# Fitting a nanobody to a DUF2019 protein

How can a binder cover greasy side chains without burying the neighbouring charges unpaired? That is the problem posed by this largely helical site on a DUF2019 domain-containing protein from Bacillaceae.

Target sequence: MKNEKALLDYISLARTYSDSQERGDFTKSNKAADRLRNMMKKIQSDPLMAKQMIDSLMTHTDPNVLTWTSILAFDMNYRKKEFAHILKSIAKDKSIGMQQLEAEMVLKEIYHIHFLSKH

Starting nanobody: QVQLQESGGGLVQAGGSLRLSCAASGRTFSALILGWYRQAPGKERELVATITTDGDTYYADSVRGRFTIARDNAKNTVYLQMNSLNPEDTAVYYCNARREEFRIFSPPPYWGQGTQVTVSS

Here is the predicted structure of the unmutated complex.
């Protein structure tokens, strides 16, 4: 990895996003989302670094980190089938609240995958 | 960046009506797809209604015919008119927004803080 700090900053922002939502601090989570989107644009400008970061982040256990990374992977046209499977697994887990809902939204609206999660 | 603030919640008797408002600050409101979600205690947050940039609407089956979503682009505000309320509509109602023009900006959406609606029997 060219920049371990970029990887740690990305993970920290993704966790700030979900932790803020769980506390009901949506002002903070909305700001974290914008910072993530800005970071993802910078990461995309270096395709080799982007793919290295995606490979590292794909092994993360936090559903929110995985969901945000699935968007980057889609934009990079990189390992999309693998992230589709990850998103389906997250979207099936009704116990994780907002993280389930947002994974389902990414599957439907970005990946355009017909997913019957109804529960 | 977009920030959202809901208002208009409160206590209402069954059969009554409420109108929720969500004011958006930040960039181009007319380019936002807007929605209302709700979350009852111990339940998952669920979609109630959405409205596209072109004004097309979608409603959950449980509220179809009773609720109306509308947008006023001049006031940067989306509304939810709720009629024929019943106790099962008791929840925190959340406004959300997402940008149509870029996939990277679509989900996850921006969320508001929520407004409580309590329907007494």
């Amino acid at each position: 990895m060219k920049n371990e700090k970029a990887l740690l900053d990305y993970i920290s922002l993704a966790r700030t996003y979900s932790d803020s939502q769980e506390r009901g601090d949506f002002t903070k989570s909305n700001k974290a989302a914008d910072r993530l989107r800005n970071m993802m644009k910078k990461i995309q400008s270096d395709p080799l670094m982007a793919k290295q970061m995606i490979d590292s982040l794909m092994t993360h256990t936090d559903p929110n980190v995985l969901t945000w990374t699935s968007i980057l992977a889609f934009d990079m046209n990189y390992r999309k089938k693998e992230f589709a499977h990850i998103l389906k697994s997250i979207a099936k887990d009704k116990s994780i609240g907002m993280q389930q809902l947002e994974a389902e939204m990414v599957l439907k609206e970005i990946y355009h995958i017909h997913f019957l999660s109804k529960h | 960046q977009v920030q959202l603030q809901e208002s208009g919640g409160g206590l209402v008797q069954a059969g009554g009506s409420l109108r929720l408002s969500c004011a958006a600050s930040g960039r181009t409101f007319s380019a936002l797809i807007l929605g209302w979600y709700r979350q009852a205690p111990g339940k998952e947050r669920e979609l109630v209604a959405t409205i596209t940039t072109d004004g097309d609407t979608y409603y959950a089956d449980s509220v179809r015919g009773r609720f109306t979503i509308a947008r006023d682009n001049a006031k940067n505000t989306v509304y939810l008119q709720m009629n024929s309320l019943n106790p099962e509509d008791t929840a925190v109602y959340y406004c959300n927004a997402r940008r149509e023009e870029f996939r990277i900006f679509s989900p996850p959406p921006y969320w508001g803080q929520g407004t409580q609606v309590t329907v007494s029997s």

The structures and effects described here come from a computer model and remain unverified by experiment. Numbering runs sequentially along each chain, without an antibody scheme. Every replacement lies in the binder's CDR3 loop, and each mutant is built on and compared with the running best.

## 1. Position 105

If p.Phe105Arg is made, would you expect a stronger or weaker binder?

Result: Weaker, by prediction. Phenylalanine only grazes target Arg37, and arginine merely brushes target Ile71, Asp75, Glu109 and Ile110. The new charge forms no salt bridge, so it may lose water without compensation. The starting design stays.

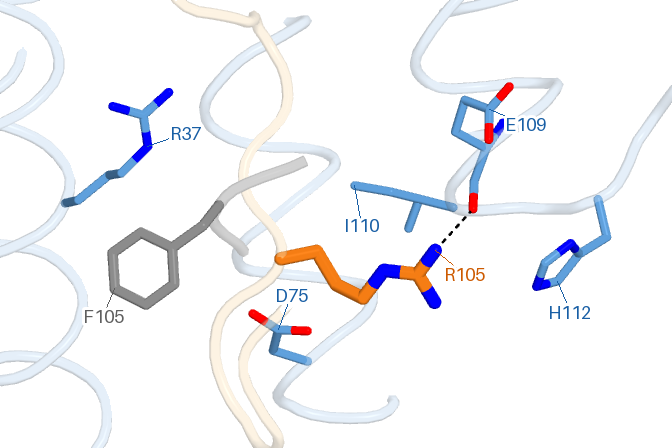
The p.Phe105Arg site near target Arg37, Asp75, Glu109 and Ile110, with the old side chain gray, the new one orange and target residues blue. Here and below, any dashes link polar atoms that lie close in one sampled model; some don't hold up in repeat predictions, and the text doesn't count them.

## 2. Positions 108 and 110

What would you expect p.Pro108Met with p.Tyr110His to do to binding?

Result: Probably weaken it greatly. The model cannot place this mutant reliably. Beforehand, proline rests against target Tyr17, Trp68 and Glu102, while tyrosine hydrogen-bonds to target Asp34. Either replacement could be responsible, and neither is kept.

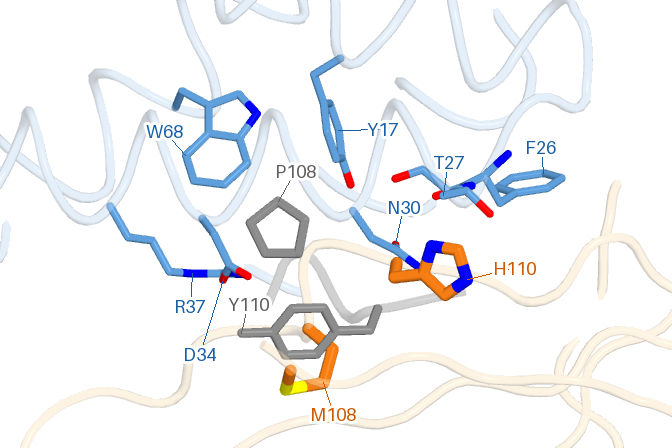
The p.Pro108Met and p.Tyr110His mutant overlaid on the earlier pose, near target Tyr17, Asp34 and Trp68.

## 3. Position 103

Does p.Arg103Lys favour binding or disfavour it?

Result: The model says it favours it. Arginine has no lasting contact, whereas lysine lies against target Asp75 and hydrogen-bonds to it. The binder shifts, gaining salt bridges from its Glu101 to target Arg37 and Lys41, and from its Asp56 to target Lys118. The benefit may come from this wider rearrangement. This mutant becomes the running best.

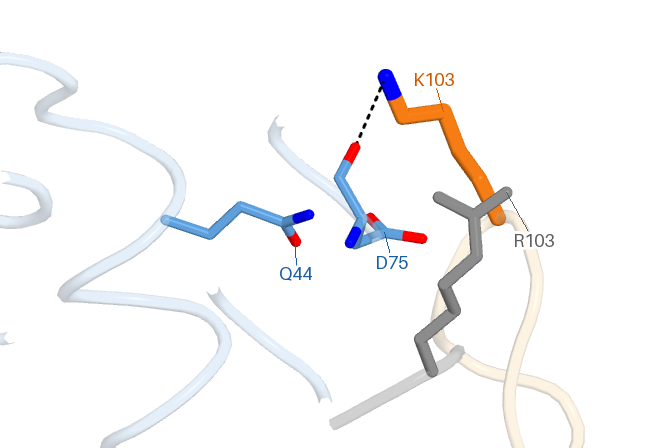
The p.Arg103Lys site near target Gln44 and Asp75, with the old binder overlaid on the new pose.

## 4. Positions 102 and 109

Does the mutant with p.Phe102Ser and p.Pro109Trp hold the target more tightly?

Result: Seemingly not; its predicted grip loosens. Serine gives up phenylalanine's packing against target Met40, Lys41, Ile71 and Asp75. Tryptophan reaches target Met105 and Val106 but loses proline's contacts with target Tyr17 and Trp68. Lost hydrophobic cover is a plausible cause, though the effects cannot be separated. Both are dropped.

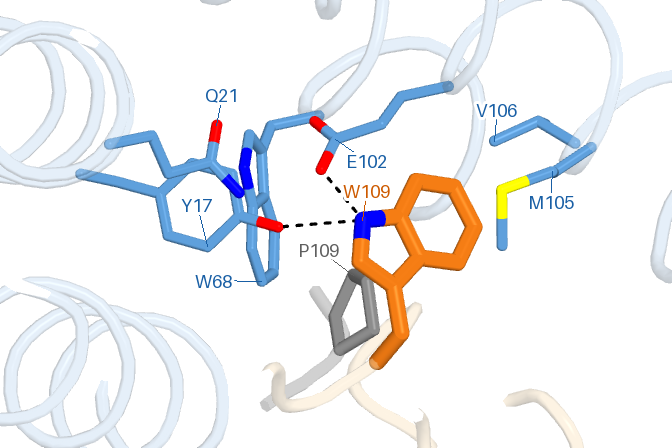
The p.Pro109Trp site among target Tyr17, Trp68, Met105 and Val106.

## 5. Position 104

With p.Ile104Lys, would you call the binder stronger or weaker?

Result: Much weaker, as modelled. A backbone hydrogen bond to target Asp75 gives way to a salt bridge, but the pose moves, separating binder Phe105 from target Phe74 and binder Asp56 from target Lys118. The new charge pair apparently cannot repay the disruption, and isoleucine stays.

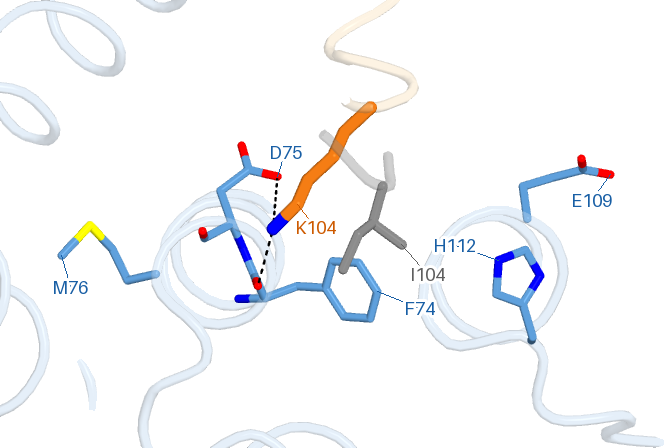
The p.Ile104Lys site near target Phe74, Asp75 and Glu109.

## 6. Positions 105 and 108

What might p.Phe105Gly with p.Pro108Thr do to binding strength?

Result: Probably reduce it sharply. Phenylalanine now covers target Phe74, Asp75, Glu109 and Ile110, whereas glycine only skims Ile110. Threonine keeps proline's contacts with target Tyr17 and Trp68 but loses Ala33, Leu36 and Met40, and the pose shifts. Both remove nonpolar surface, which may explain the loss. Neither is kept.

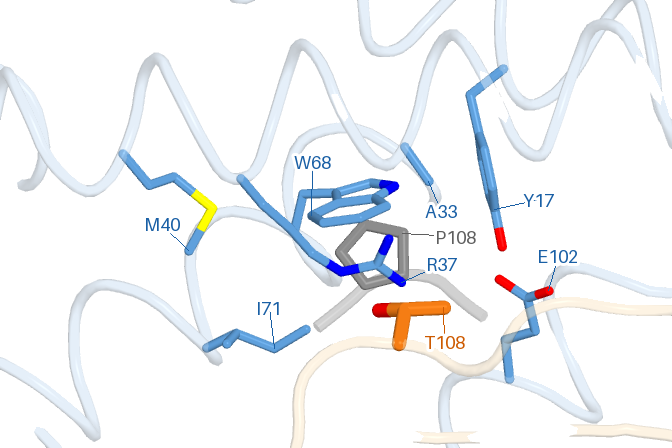
The p.Pro108Thr site among target Tyr17, Ala33, Met40 and Trp68.

## 7. Position 108

Is binding favoured or disfavoured by p.Pro108Leu?

Result: Favoured, in the prediction. Leucine keeps the backbone hydrogen bond to target Arg37 and the contact with Trp68, while trading target Tyr17, Ala33, Leu36 and Met40 for Ile71, Glu102 and Val106. The binder resettles, bringing its Pro107 against target Ile71, Val106 and Ile110. Better hydrophobic fit seems to outweigh losing the salt bridges gained with mutant 3. This becomes the running best.

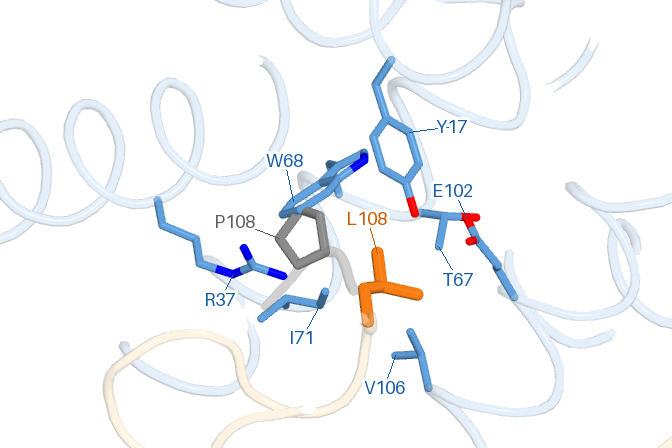
The p.Pro108Leu site among target Arg37, Trp68, Ile71 and Val106.

## 8. Position 100

Does the p.Glu100Gln mutant grip more tightly?

Result: Seemingly not; its computed grip stays similar. Neither side chain makes lasting contact with the target, so removing the charge presumably matters little. Glutamate stays.

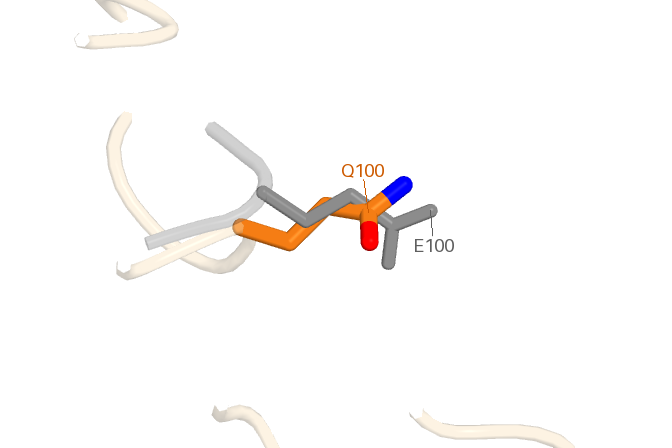
The p.Glu100Gln site, with no target residue close enough to draw.

## 9. Positions 98 and 109

If p.Arg98Thr and p.Pro109Trp are made, is the binder stronger or weaker?

Result: Far weaker, by prediction. Threonine loses arginine's salt bridge to target Glu109. Tryptophan exchanges proline's packing on target Met105 for a backbone hydrogen bond to target Tyr17. Binder Arg99 also nears the like-charged target Arg37. Poorer charge pairing and disturbed packing could both contribute. The pair is discarded.

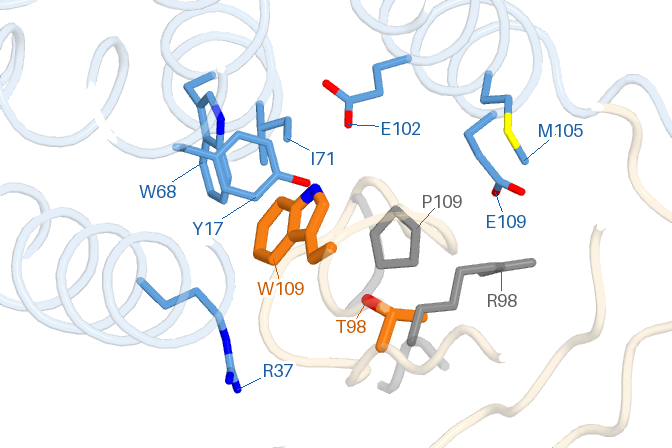
The p.Pro109Trp and p.Arg98Thr sites near target Tyr17, Met105 and Glu109.

## 10. Position 108

What would you expect from p.Leu108Ala?

Result: Probably much weaker binding. No dependable pose emerges. Alanine is presumably too short to fill leucine's space among target Trp68, Ile71 and Val106. Leucine stays.

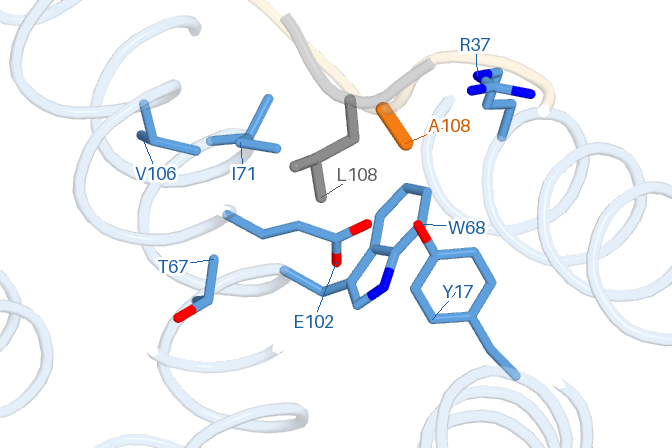
The p.Leu108Ala mutant overlaid on the earlier pose, near target Trp68, Ile71 and Val106.

## 11. Position 108

Does p.Leu108Phe favour binding or disfavour it?

Result: It strongly disfavours it in the model. The ring adds target Tyr17 and Thr67 but leaves Val106. Elsewhere, binder Gln3 loses its hydrogen bonds to target Thr27 and Asn30, and binder Arg99 approaches the positive target Arg37 and Lys41. The bulky ring may fit only at the expense of other contacts, and it is not kept.

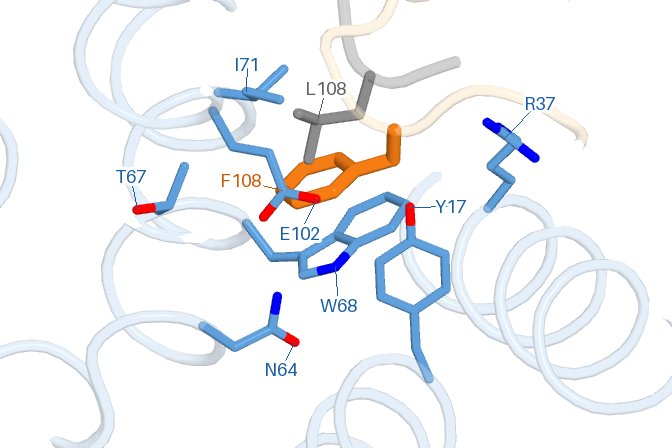
The p.Leu108Phe site among target Tyr17, Thr67, Trp68 and Ile71.

## 12. Position 107

Does the p.Pro107Trp mutant hold on more tightly?

Result: Seemingly not; its predicted grip loosens drastically. Proline nestles against target Ile71, Val106 and Ile110, while the mutant has no reliable placement. Tryptophan is probably too large for this spot and is dropped.

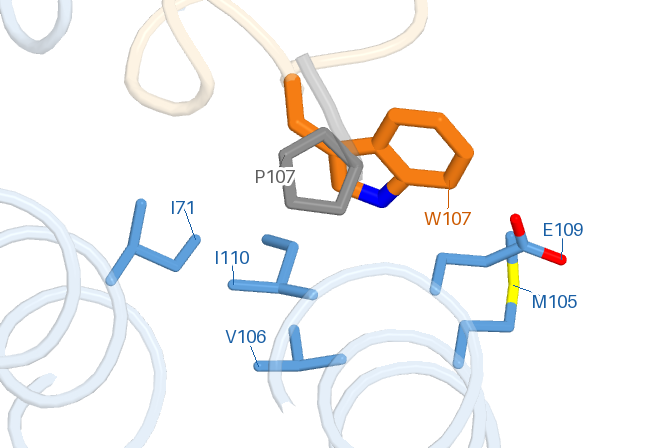
The p.Pro107Trp site near target Ile71, Val106 and Ile110.

## 13. Positions 104 and 110

Would you call a binder with p.Ile104Trp and p.Tyr110Ser stronger or weaker?

Result: Much weaker, as computed. The model finds no convincing pose. Isoleucine has no lasting contact at this stage, but tyrosine hydrogen-bonds to target Asp34 and Arg37. Added bulk, lost polar contacts or both could be responsible. Neither replacement is kept.

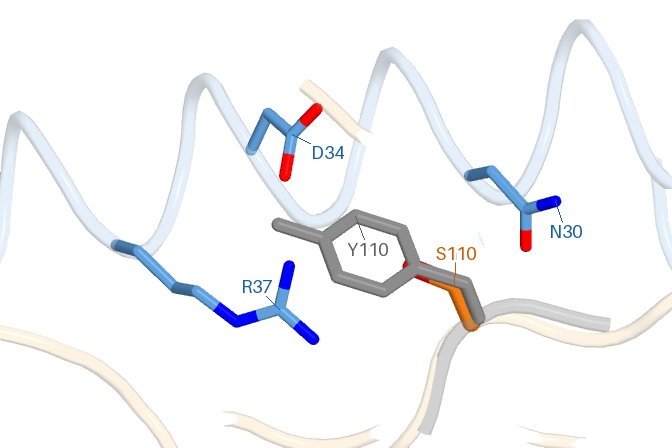
The p.Tyr110Ser site near target Asn30, Asp34 and Arg37.

## 14. Positions 103 and 107

What should p.Lys103Arg with p.Pro107Val do to binding?

Result: Probably strengthen it. Neither lysine nor the restored arginine holds a contact in this pose. Valine keeps proline's packing on target Ile71, Val106 and Ile110 and adds Glu109, while binder Ile104 gains target Ile71. A compact, branched side chain plausibly suits this patch, but valine is not tested alone. Both replacements enter the running best.

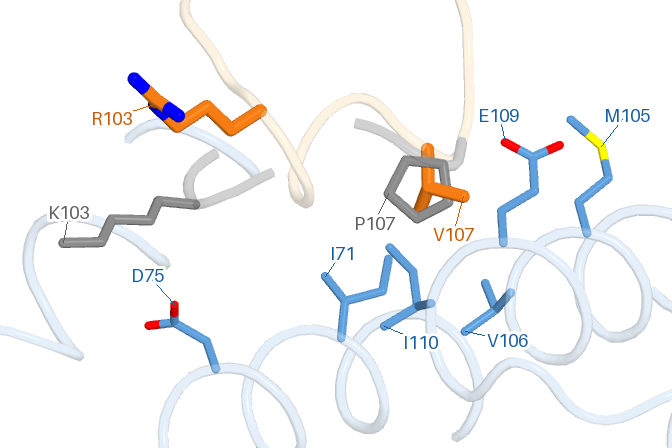
The p.Pro107Val and p.Lys103Arg sites, with target Ile71, Val106, Glu109 and Ile110.

## 15. Position 110

Does p.Tyr110Gln work for or against binding?

Result: Heavily against it, by prediction. Tyrosine lies along target Asn30, Asp34 and Arg37, hydrogen-bonding to the last two. Glutamine can also form hydrogen bonds, yet yields no trustworthy pose, so contacts cannot show why. Tyrosine stays.

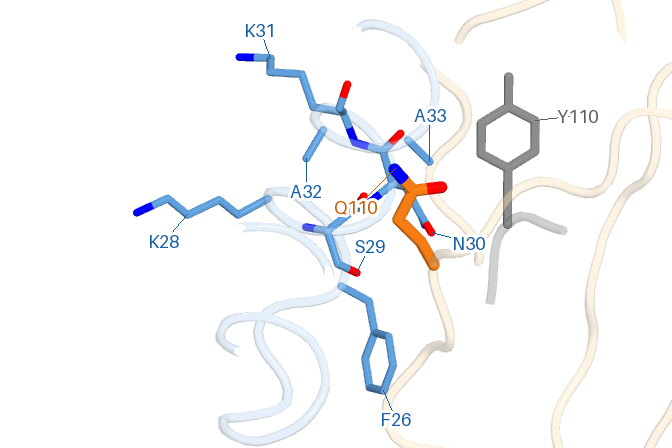
The p.Tyr110Gln mutant overlaid on the earlier pose, near target Phe26, Asn30 and Ala33.

## 16. Position 110

Does the p.Tyr110Asn mutant grip more tightly?

Result: Seemingly not; its modelled grip is comparable. Asparagine loses target Asp34 but still touches Asn30 and hydrogen-bonds to Arg37. The ring therefore appears dispensable, although the contacts do not explain why glutamine fares so differently. The running best is unchanged.

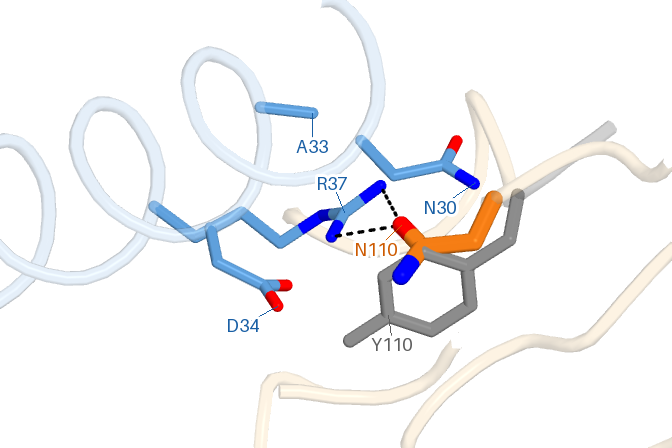
The p.Tyr110Asn site near target Asn30, Asp34 and Arg37.

## 17. Position 100

If p.Glu100Gln is made on the present running best, is binding stronger or weaker?

Result: Neither; the prediction is much as before. Again, neither side chain engages the target. Binder Gln1 loses a backbone hydrogen bond to target Asp34 at little apparent cost. Glutamate stays.

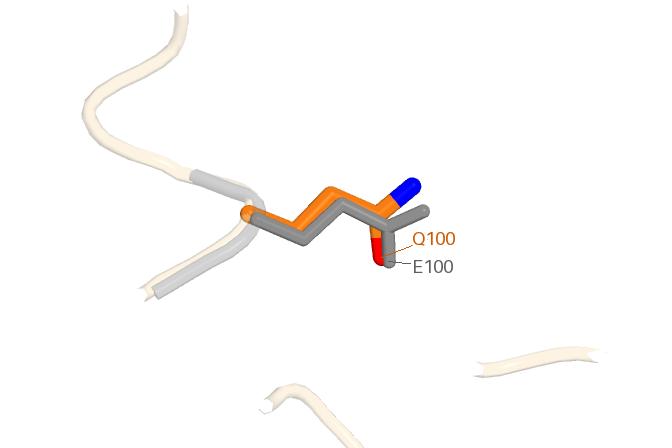
The p.Glu100Gln site, with no target residue near enough to show.

## What does this target want from a binder?

The overall best is mutant 14, predicted to bind far better than the start, with a confidently modelled interface. Because position 103 reverts, it differs only by p.Pro107Val and p.Pro108Leu.

Final nanobody: QVQLQESGGGLVQAGGSLRLSCAASGRTFSALILGWYRQAPGKERELVATITTDGDTYYADSVRGRFTIARDNAKNTVYLQMNSLNPEDTAVYYCNARREEFRIFSVLPYWGQGTQVTVSS

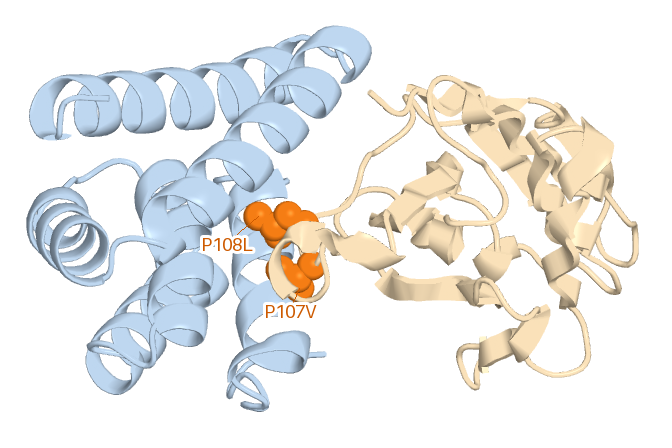
The final complex, with the target pale blue, the binder pale orange and side chains that differ from the start as orange spheres.

The predictions favour modest, branched hydrophobic side chains at the centre: binder Leu108 against target Trp68, Ile71 and Val106, and probably binder Val107 against target Ile71, Val106 and Ile110. Binder Phe102, Ile104, Phe105 and Pro109 extend this nonpolar cover, and framework Trp111, never varied, lies against target Phe26, Met98, Leu101 and Met105.

Around that core, the model pairs binder Arg98 with target Glu109, binder Arg99 with target Asp34, and binder Glu44 with target Lys94. Binder position 110 accepts tyrosine or asparagine, both hydrogen-bonding to target Arg37, while position 100 tolerates glutamate or glutamine.

The predictions argue against alanine or phenylalanine at binder position 108, tryptophan at 107 and glutamine at 110. They also disfavour lysine at 104 and arginine at 105, even with acidic target residues nearby.